Mutating a minibinder against FlgN

The target is the FlgN protein from Bacillota.

Target sequence: MEKQYITILIESLQKKSAILSELIGNSKNQAALLKEDMVDWDAFDRGTDAKSDLINALNQLDQGFETVFAHVGELLQSPEGKKTYAQQIRTLQELITEVTDKSVELQADEARNKAVVEKKFQEYRAGIRKGRTSSRVAYGYYQNMNQMNYLPPQFLDNKK

Starting binder sequence: MSIILEIFKDQLLRLLQRLKNTDDPAEKEALIEFLKETLAALIQYYIENNGDPNSDDLRILFHRFMRESDDDDDEDAIEDALEAVFDYIDD

Here is the predicted structure of the unmutated complex.
Amino acid sequence: MEKQYITILIESLQKKSAILSELIGNSKNQAALLKEDMVDWDAFDRGTDAKSDLINALNQLDQGFETVFAHVGELLQSPEGKKTYAQQIRTLQELITEVTDKSVELQADEARNKAVVEKKFQEYRAGIRKGRTSSRVAYGYYQNMNQMNYLPPQFLDNKK
Amino acid sequence: MSIILEIFKDQLLRLLQRLKNTDDPAEKEALIEFLKETLAALIQYYIENNGDPNSDDLRILFHRFMRESDDDDDEDAIEDALEAVFDYIDD
Repeated sequence: MEKQYITILIESLQKKSAILSELIGNSKNQAALLKEDMVDWDAFDRGTDAKSDLINALNQLDQGFETVFAHVGELLQSPEGKKTYAQQIRTLQELITEVTDKSVELQADEARNKAVVEKKFQEYRAGIRKGRTSSRVAYGYYQNMNQMNYLPPQFLDNKK
Repeated sequence: MSIILEIFKDQLLRLLQRLKNTDDPAEKEALIEFLKETLAALIQYYIENNGDPNSDDLRILFHRFMRESDDDDDEDAIEDALEAVFDYIDD
């Protein structure tokens, strides 16, 4: 029973790491789109929609992780559990570090893209740059960005 | 002692080291945000699992860290505030 829960925790972090890699790739592609003189805002907006779906998947993984972790947290803290599952605990720690690193990278990439988007919309409003003056998808996404938190799932349980 | 507390402390120290080593303003802002959230989670975990009714000192230390983190030009002050929390928890 406990071995199954620990395996589920490891698999959850592996899935989270993969989703974060997709989000990072998407954000870097959007950064490349923003470098063009004539930004393809339809392509940019499709990327933003895809990121929203991926973030929803992350939230579901985090909820599942918190539920499963509640079953094994005390065992993993005990001397017997630490000895029996030492390798799995090490794997979990490495995955938590990997997820944290990707989360920082994603947040930084997103902040940079937001700043460029805001600058371009300011230039469109001032008449300095030709093209579409706004994107409702990009605007809505970045307006909510300060509410998004990509923290490793073991940290989310304690926010309440 | 707790593996959960050790994980929190390891992540906080690693985030702090990265904060000291980055020149990228966007990465710096992200690291400070993750430091704040991770420390808040550590403190909540500690309080819930140790039942410490005298945690007013811990709240004061947490608020000190939050204030120092809002001024990202003084990374040594952020580190000092974090170490004060660790010293409290290790007691």

All structures and binding effects described here come from computation, and none has been measured.

The first mutant has histidine in place of the binder's Arg18 and threonine in place of Glu37. The predicted effect is a large drop in affinity. In the parent sequence, Arg18 forms a salt bridge with target Asp101 and lies against Val104, while Glu37 pairs with target Lys159 and touches Leu151. The mutant cannot be placed reliably on the target. Losing these charge pairs may contribute, but the two mutations cannot be judged separately. The parent sequence is kept.

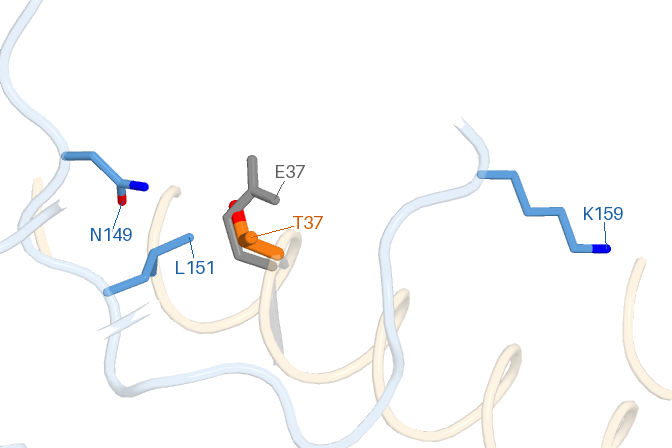
Threonine in place of Glu37 near target Leu151 and Lys159, with the old side chain in gray, the new one in orange and target residues in blue. Throughout, dashed lines are the polar contacts of just the one model drawn; the text follows the consensus of the predictions, so the two can differ.

If the binder is given asparagine in place of both Arg18 and Glu37, it is expected to bind worse. Asn18, short and neutral, only grazes target Asp101, and Asn37 rests on target Leu156 instead of Leu151 and Lys159. The backbone hydrogen bond from binder Met1 to target Lys82 also disappears. An amide cannot form either salt bridge, which may explain the decline. Neither mutation is retained.

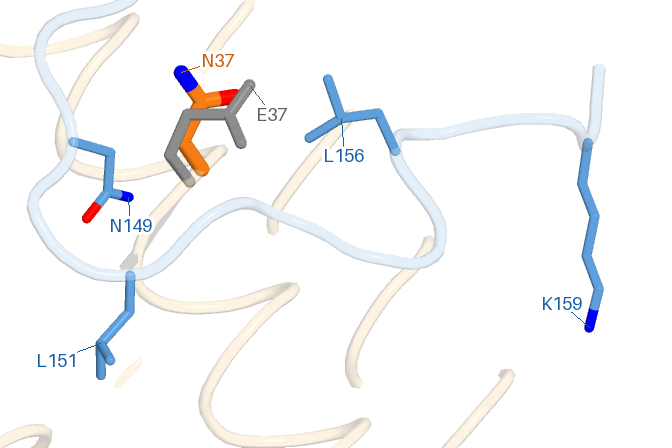
Asparagine in place of Glu37, with target Leu151, Leu156 and Lys159.

Leucine in place of Gln11 leaves an about equally good binder in the prediction. The glutamine touches target Ile96 and hydrogen bonds to Thr97 and Thr100. Leucine gives up those bonds but fits against Ile96 and Thr100. Elsewhere, binder Ile4 reaches target Phe155 and binder Glu33 bonds to target Gln107. Threonine offers both a hydroxyl and a methyl group, so this patch may accept polar or nonpolar partners. The parent sequence stands.

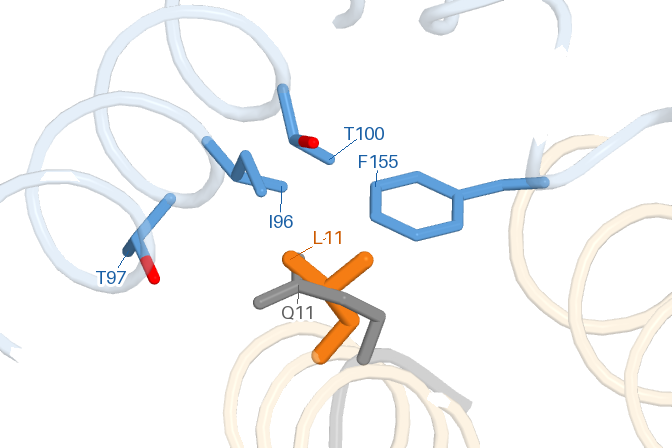
Leucine in place of Gln11, with target Ile96, Thr97 and Thr100.

With tyrosine in place of Phe34, the binder plausibly binds much worse, according to the prediction. The phenyl ring sits among target Ser103, Val104, Gln107, Tyr150 and Leu151. Tyrosine adds only a hydroxyl, yet no dependable bound structure emerges. The hydroxyl may be awkward to accommodate, though without a structure the cause is uncertain. Phe34 stays.

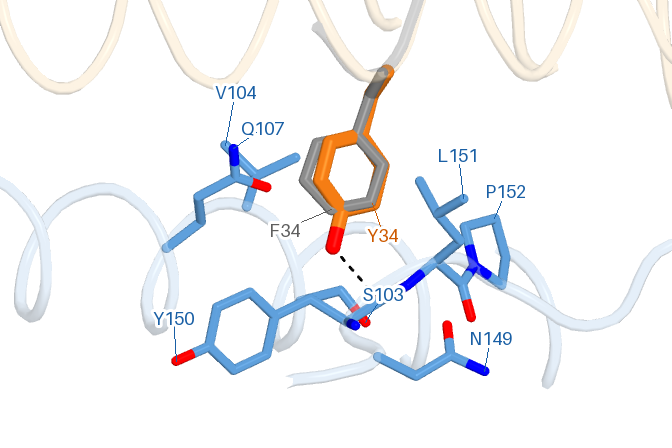
Tyrosine in place of Phe34, with target Ser103, Val104, Gln107, Tyr150 and Leu151.

Predicted affinity with aspartate in place of Glu37 turns out essentially unchanged. The shorter acid loses the salt bridge to target Lys159 and the contact with Leu151, and finds no lasting partner, while binder Leu15 gains a contact with target Thr100. The Glu37 contacts thus seem dispensable, which casts suspicion on the loss of Arg18 in the earlier double mutants. The mutation is not adopted.

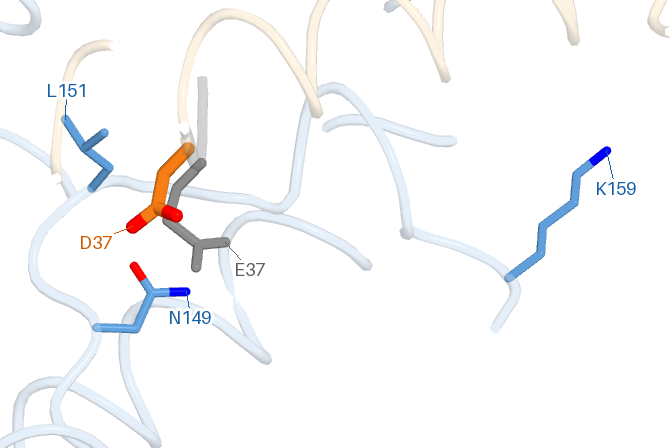
Aspartate in place of Glu37, with target Leu151 and Lys159.

Valine in place of Ile7, together with aspartate in place of Tyr45, counts as a predicted loss for binding. Val7 still meets target Gln93 and Ile96, but Asp45 loses the tyrosine's hydrogen bond to target Gln77 and its contact with Asn158. The binder's Met1 lets go of target Lys82, and its Ser2 and Ile4 let go of Gln77. New contacts with target Phe155, Thr97 and Gln107 apparently fail to make up for this loosened end. Either mutation could be responsible, and both are dropped.

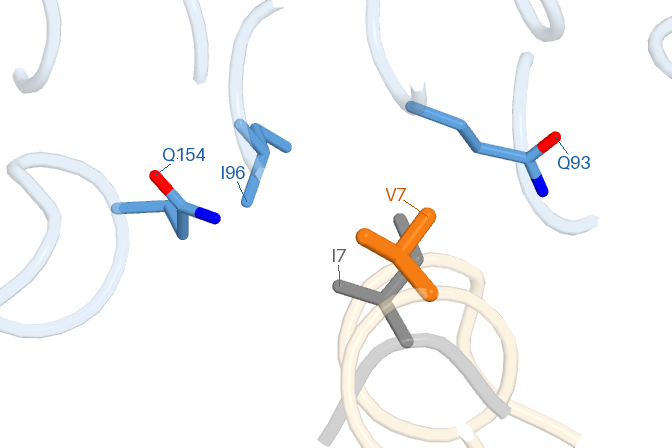
Valine in place of Ile7, with target Gln93 and Ile96.

Methionine in place of Ala30 and glutamine in place of Thr38 together lower predicted affinity sharply. In the parent sequence, the small Ala30 lies against target Gln107, and Thr38 has no consistent partner on the target. Both replacements are larger and might crowd the interface, but the mutant has no trustworthy bound structure in which to check this. The parent sequence is kept.

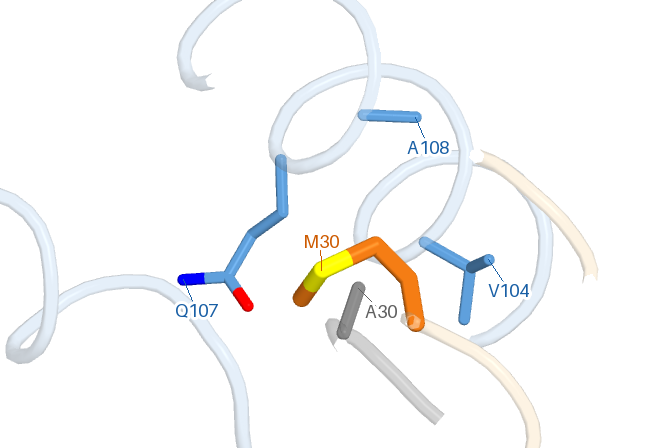
Methionine in place of Ala30, with target Val104, Gln107 and Ala108.

If the binder is given tyrosine in place of Arg18 and glutamine in place of Tyr45, it is predicted to bind far worse. Its position on the target becomes uncertain. Tyrosine has no positive charge to offer target Asp101, and glutamine may not reproduce the way Tyr45 spans target Gln77 and Asn158. Both ends of the interface are altered at once, so the blame cannot be divided. Neither mutation is carried forward.

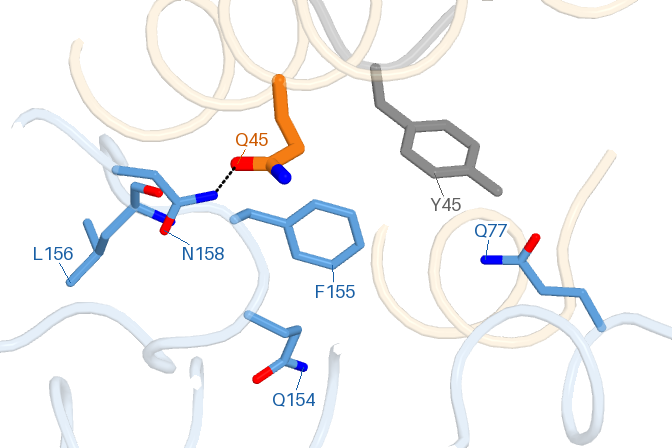
Glutamine in place of Tyr45, with target Gln77, Leu156 and Asn158.

Valine in place of both Gln11 and Arg18 leaves a much weaker binder by prediction, with no well-defined complex. Valine can neither hydrogen bond through its side chain to target Thr97 and Thr100 nor pair with Asp101. Since leucine is tolerated at position 11, the missing arginine is the likelier problem, although valine's branched shape is also a poor fit for helices. The parent sequence is unchanged.

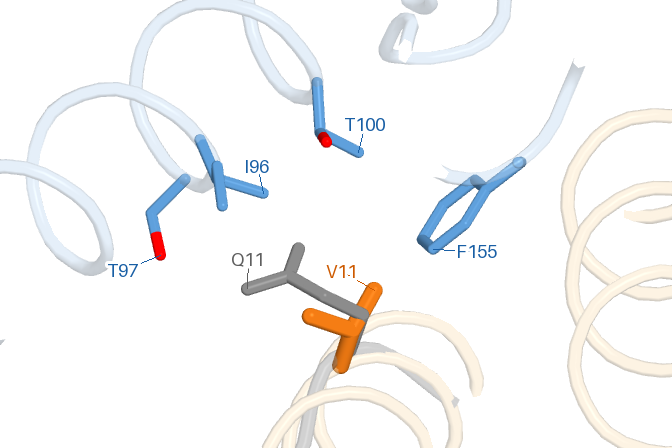
Valine in place of Gln11, laid onto the parent's bound structure, with target Ile96, Thr97 and Thr100.

With leucine in place of Phe8 and glutamate in place of Asp52, the binder plausibly binds better, as modelled. Phe8 only brushes target Gln154 and Asn158, whereas Leu8 settles against target Phe155. Position 52, in a binder loop, makes no persistent target contact with either acid. The new hydrophobic contact is the natural explanation, but neither mutation is tested alone. This mutant becomes the parent sequence, and both mutations are carried forward.

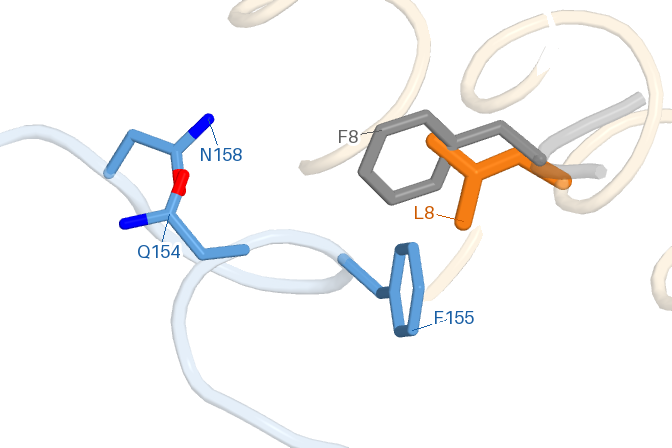
Leucine in place of Phe8, with target Gln154, Phe155 and Asn158.

Computed affinity with serine in place of Met1 turns out lower. The hydrogen bond to target Lys82 survives, as it uses the binder's backbone. The one new feature is that binder Glu48 comes close to target Asp157. These like charges may repel, but they do not clearly account for the effect of a mutation at the chain's tip. Met1 stays.

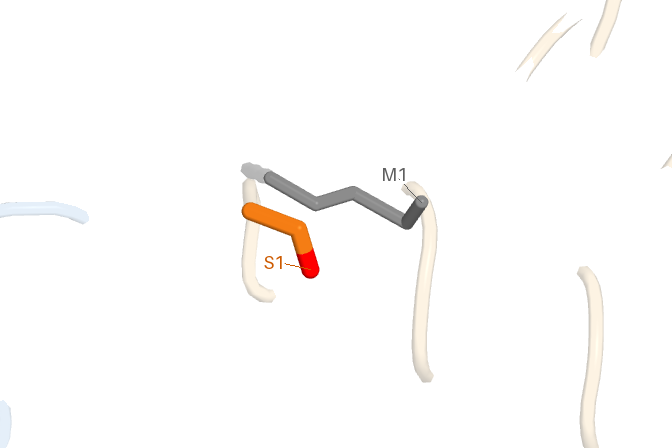
Serine in place of Met1, with no target residue near enough to be drawn.

Glutamine in place of Ala41 counts as a predicted gain for binding. Alanine merely touches target Leu156. Glutamine lies along target Gln154 and hydrogen bonds both to that residue and to the backbone of Phe155. The binder's Phe34 also gains contacts with target Leu151 and Pro152, and its Glu37 with Leu151. A long side chain ending in an amide suits a loop with available backbone groups, and it probably helps hold this one against the binder. The mutant becomes the new parent sequence.

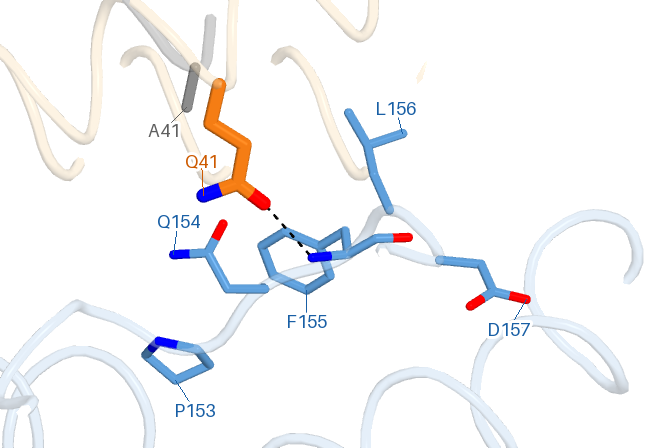
Glutamine in place of Ala41, with target Gln154, Phe155 and Leu156.

Lysine in place of Met1 and arginine in place of Ile3 together lower the predicted affinity. Lys1 loses the backbone bond to target Lys82 and hardly meets that residue. Ile3 nestles among target Leu76, Gln77 and Ile89, of which Arg3 keeps only Ile89. Arg3 and binder Asp10 both bond to target Gln93, but binder Ser2 and Ile4 leave Gln77, and Ile4 also leaves Phe155. Added positive charge probably suits this partly hydrophobic patch beside Lys82 poorly. Both mutations are discarded.

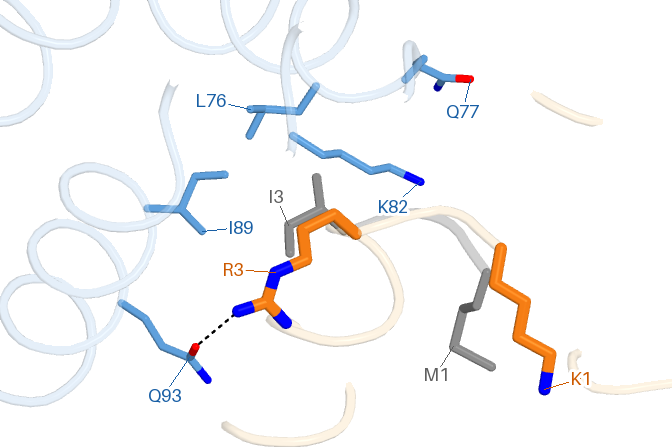
Lysine in place of Met1 and arginine in place of Ile3, with target Leu76, Gln77, Lys82, Ile89 and Gln93.

If the binder is given alanine in place of Phe34, it is expected to bind about as well as before. The ring contacts target Ser103, Val104, Tyr150, Leu151 and Pro152, while alanine just skims Val104 and Leu151. Binder Ala30 picks up target Val104, but binder Ile7 loses target Phe155, and the bond from Gln41 to target Gln154 is gone. The contacts do not explain why so much loss costs so little. The parent sequence is kept.

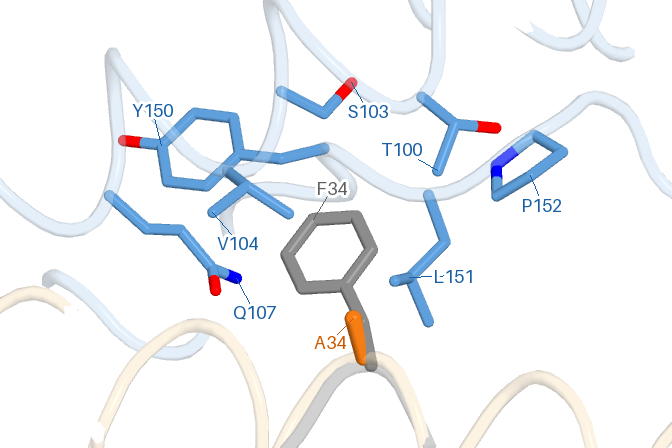
Alanine in place of Phe34, with target Ser103, Val104, Tyr150, Leu151 and Pro152.

Methionine in place of Ile4 leaves a binder that is predicted to be weaker. Isoleucine touches target Phe69, Gln77 and Phe155, and methionine retains only the aromatic partners. Binder Ser2 loses its bond to target Gln77, Ile7 its contact with target Phe155, and Gln41 its bond to target Gln154. The last two losses are tolerated in the Ala34 mutant, which points to the release of Gln77 as the likelier cause. Ile4 stays.

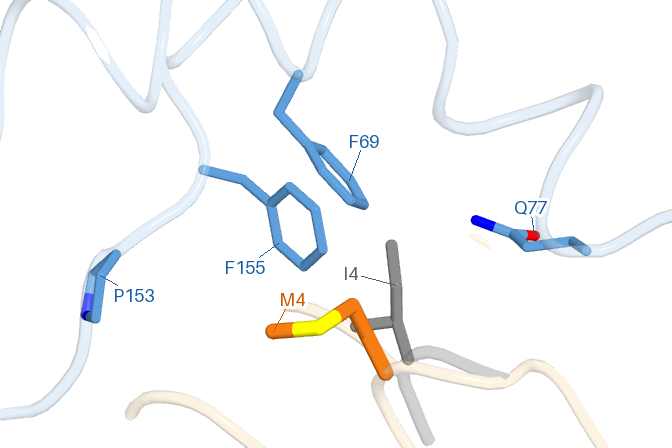
Methionine in place of Ile4, with target Phe69, Gln77 and Phe155.

With proline in place of Glu27, the binder plausibly binds far worse, and the prediction yields no convincing complex. Glu27 has only glancing contact with target Val104, Ala108 and Arg112, so little direct interaction is at stake. Proline, however, restricts the backbone and lacks an amide hydrogen. It may disturb the start of the binder's second helix, where Asp24 and Ala26 meet target Arg112. The mutation is rejected.

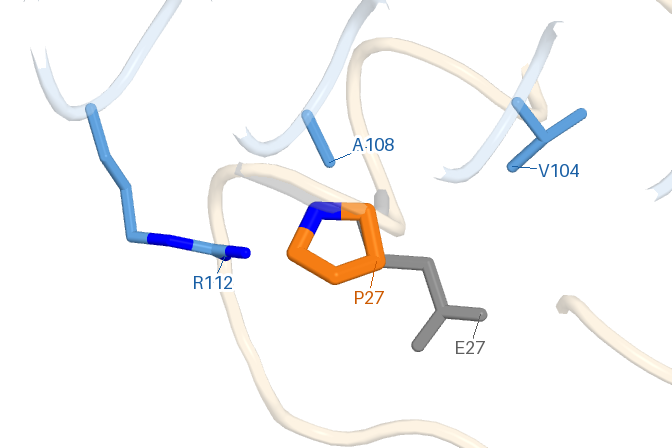
Proline in place of Glu27, with target Val104, Ala108 and Arg112.

Predicted affinity with valine in place of Ile7 and tyrosine in place of Phe34 turns out lower. Val7 still touches target Gln93, Ile96 and Phe155. Tyr34 keeps the ring's contacts, adds target Gln107 and hydrogen bonds to the backbone of Tyr150, while binder Gln41 loses its bond to target Gln154. These changes offer no clear reason for the decline, though each mutation has already appeared in a mutant predicted to be weaker. Neither is kept.

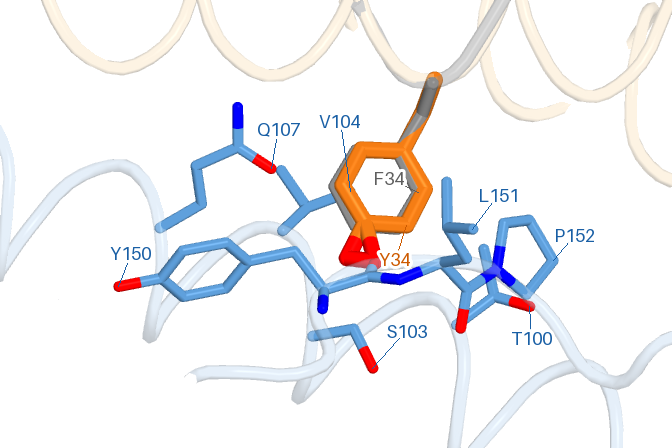
Tyrosine in place of Phe34, with target Ser103, Val104, Gln107, Tyr150, Leu151 and Pro152.

Histidine in place of Phe34 counts as roughly neutral for predicted binding. The smaller, polar ring remains against target Ser103, Val104 and Tyr150, and trades contacts with Leu151 and Pro152 for hydrogen bonds to Gln107 and the Tyr150 backbone. Binder Gln41 again loses its bond to target Gln154. With alanine and histidine tolerated and tyrosine disfavored, the site may have an upper size limit. The parent sequence is retained.

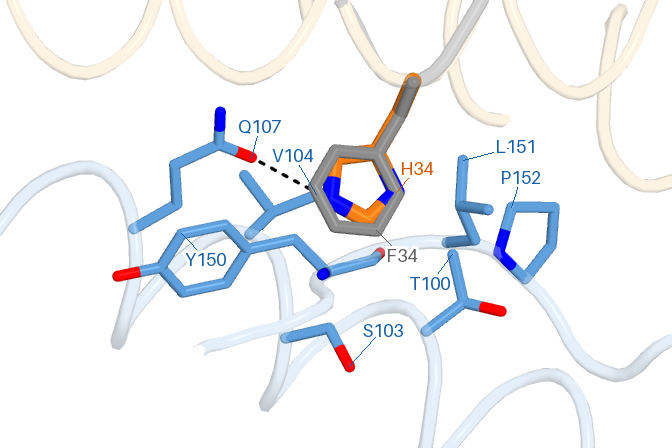
Histidine in place of Phe34, with target Ser103, Val104, Gln107 and Tyr150.

The best design overall has leucine in place of Phe8, glutamine in place of Ala41 and glutamate in place of Asp52. It is predicted to bind far better than the starting binder, with a confidently modelled interface.

Final binder sequence: MSIILEILKDQLLRLLQRLKNTDDPAEKEALIEFLKETLAQLIQYYIENNGEPNSDDLRILFHRFMRESDDDDDEDAIEDALEAVFDYIDD

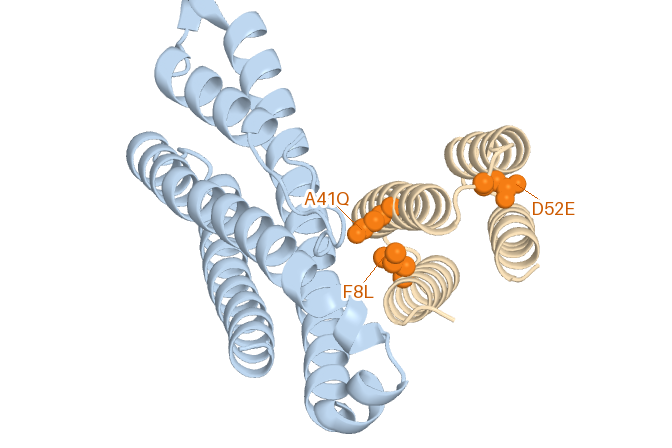
The whole final complex, with the target in pale blue, the binder in pale orange and the side chains that differ from the start as orange spheres.

The predictions favor a binder whose first two helices engage both the helices of FlgN and its loop from Tyr150 to Leu156. At binder positions 3, 4, 7 and 8, they favor isoleucine or leucine to cover target Leu76, Ile89, Phe69, Ile96 and Phe155. They favor keeping Met1, along with the hydrogen bonds from Ser2 and Tyr45 to target Gln77. The clearest single gain comes from glutamine at position 41, whose amide reaches the target loop.

Farther along, the favored design sets Arg14 and Arg18 against target Asp101, and Asp24 against target Arg112. Every mutant lacking Arg18 is predicted to be weaker, although each carries a second mutation. There is more freedom at position 11 (glutamine or leucine), position 37 (either acid) and position 34 (phenylalanine, histidine or alanine).

The predictions argue against serine at position 1, methionine at 4, proline at 27 and tyrosine at 34. On the less certain evidence of double mutants, they also discourage positive charges at positions 1 and 3, valine at 7, larger side chains at 30 and 38, and replacing Tyr45.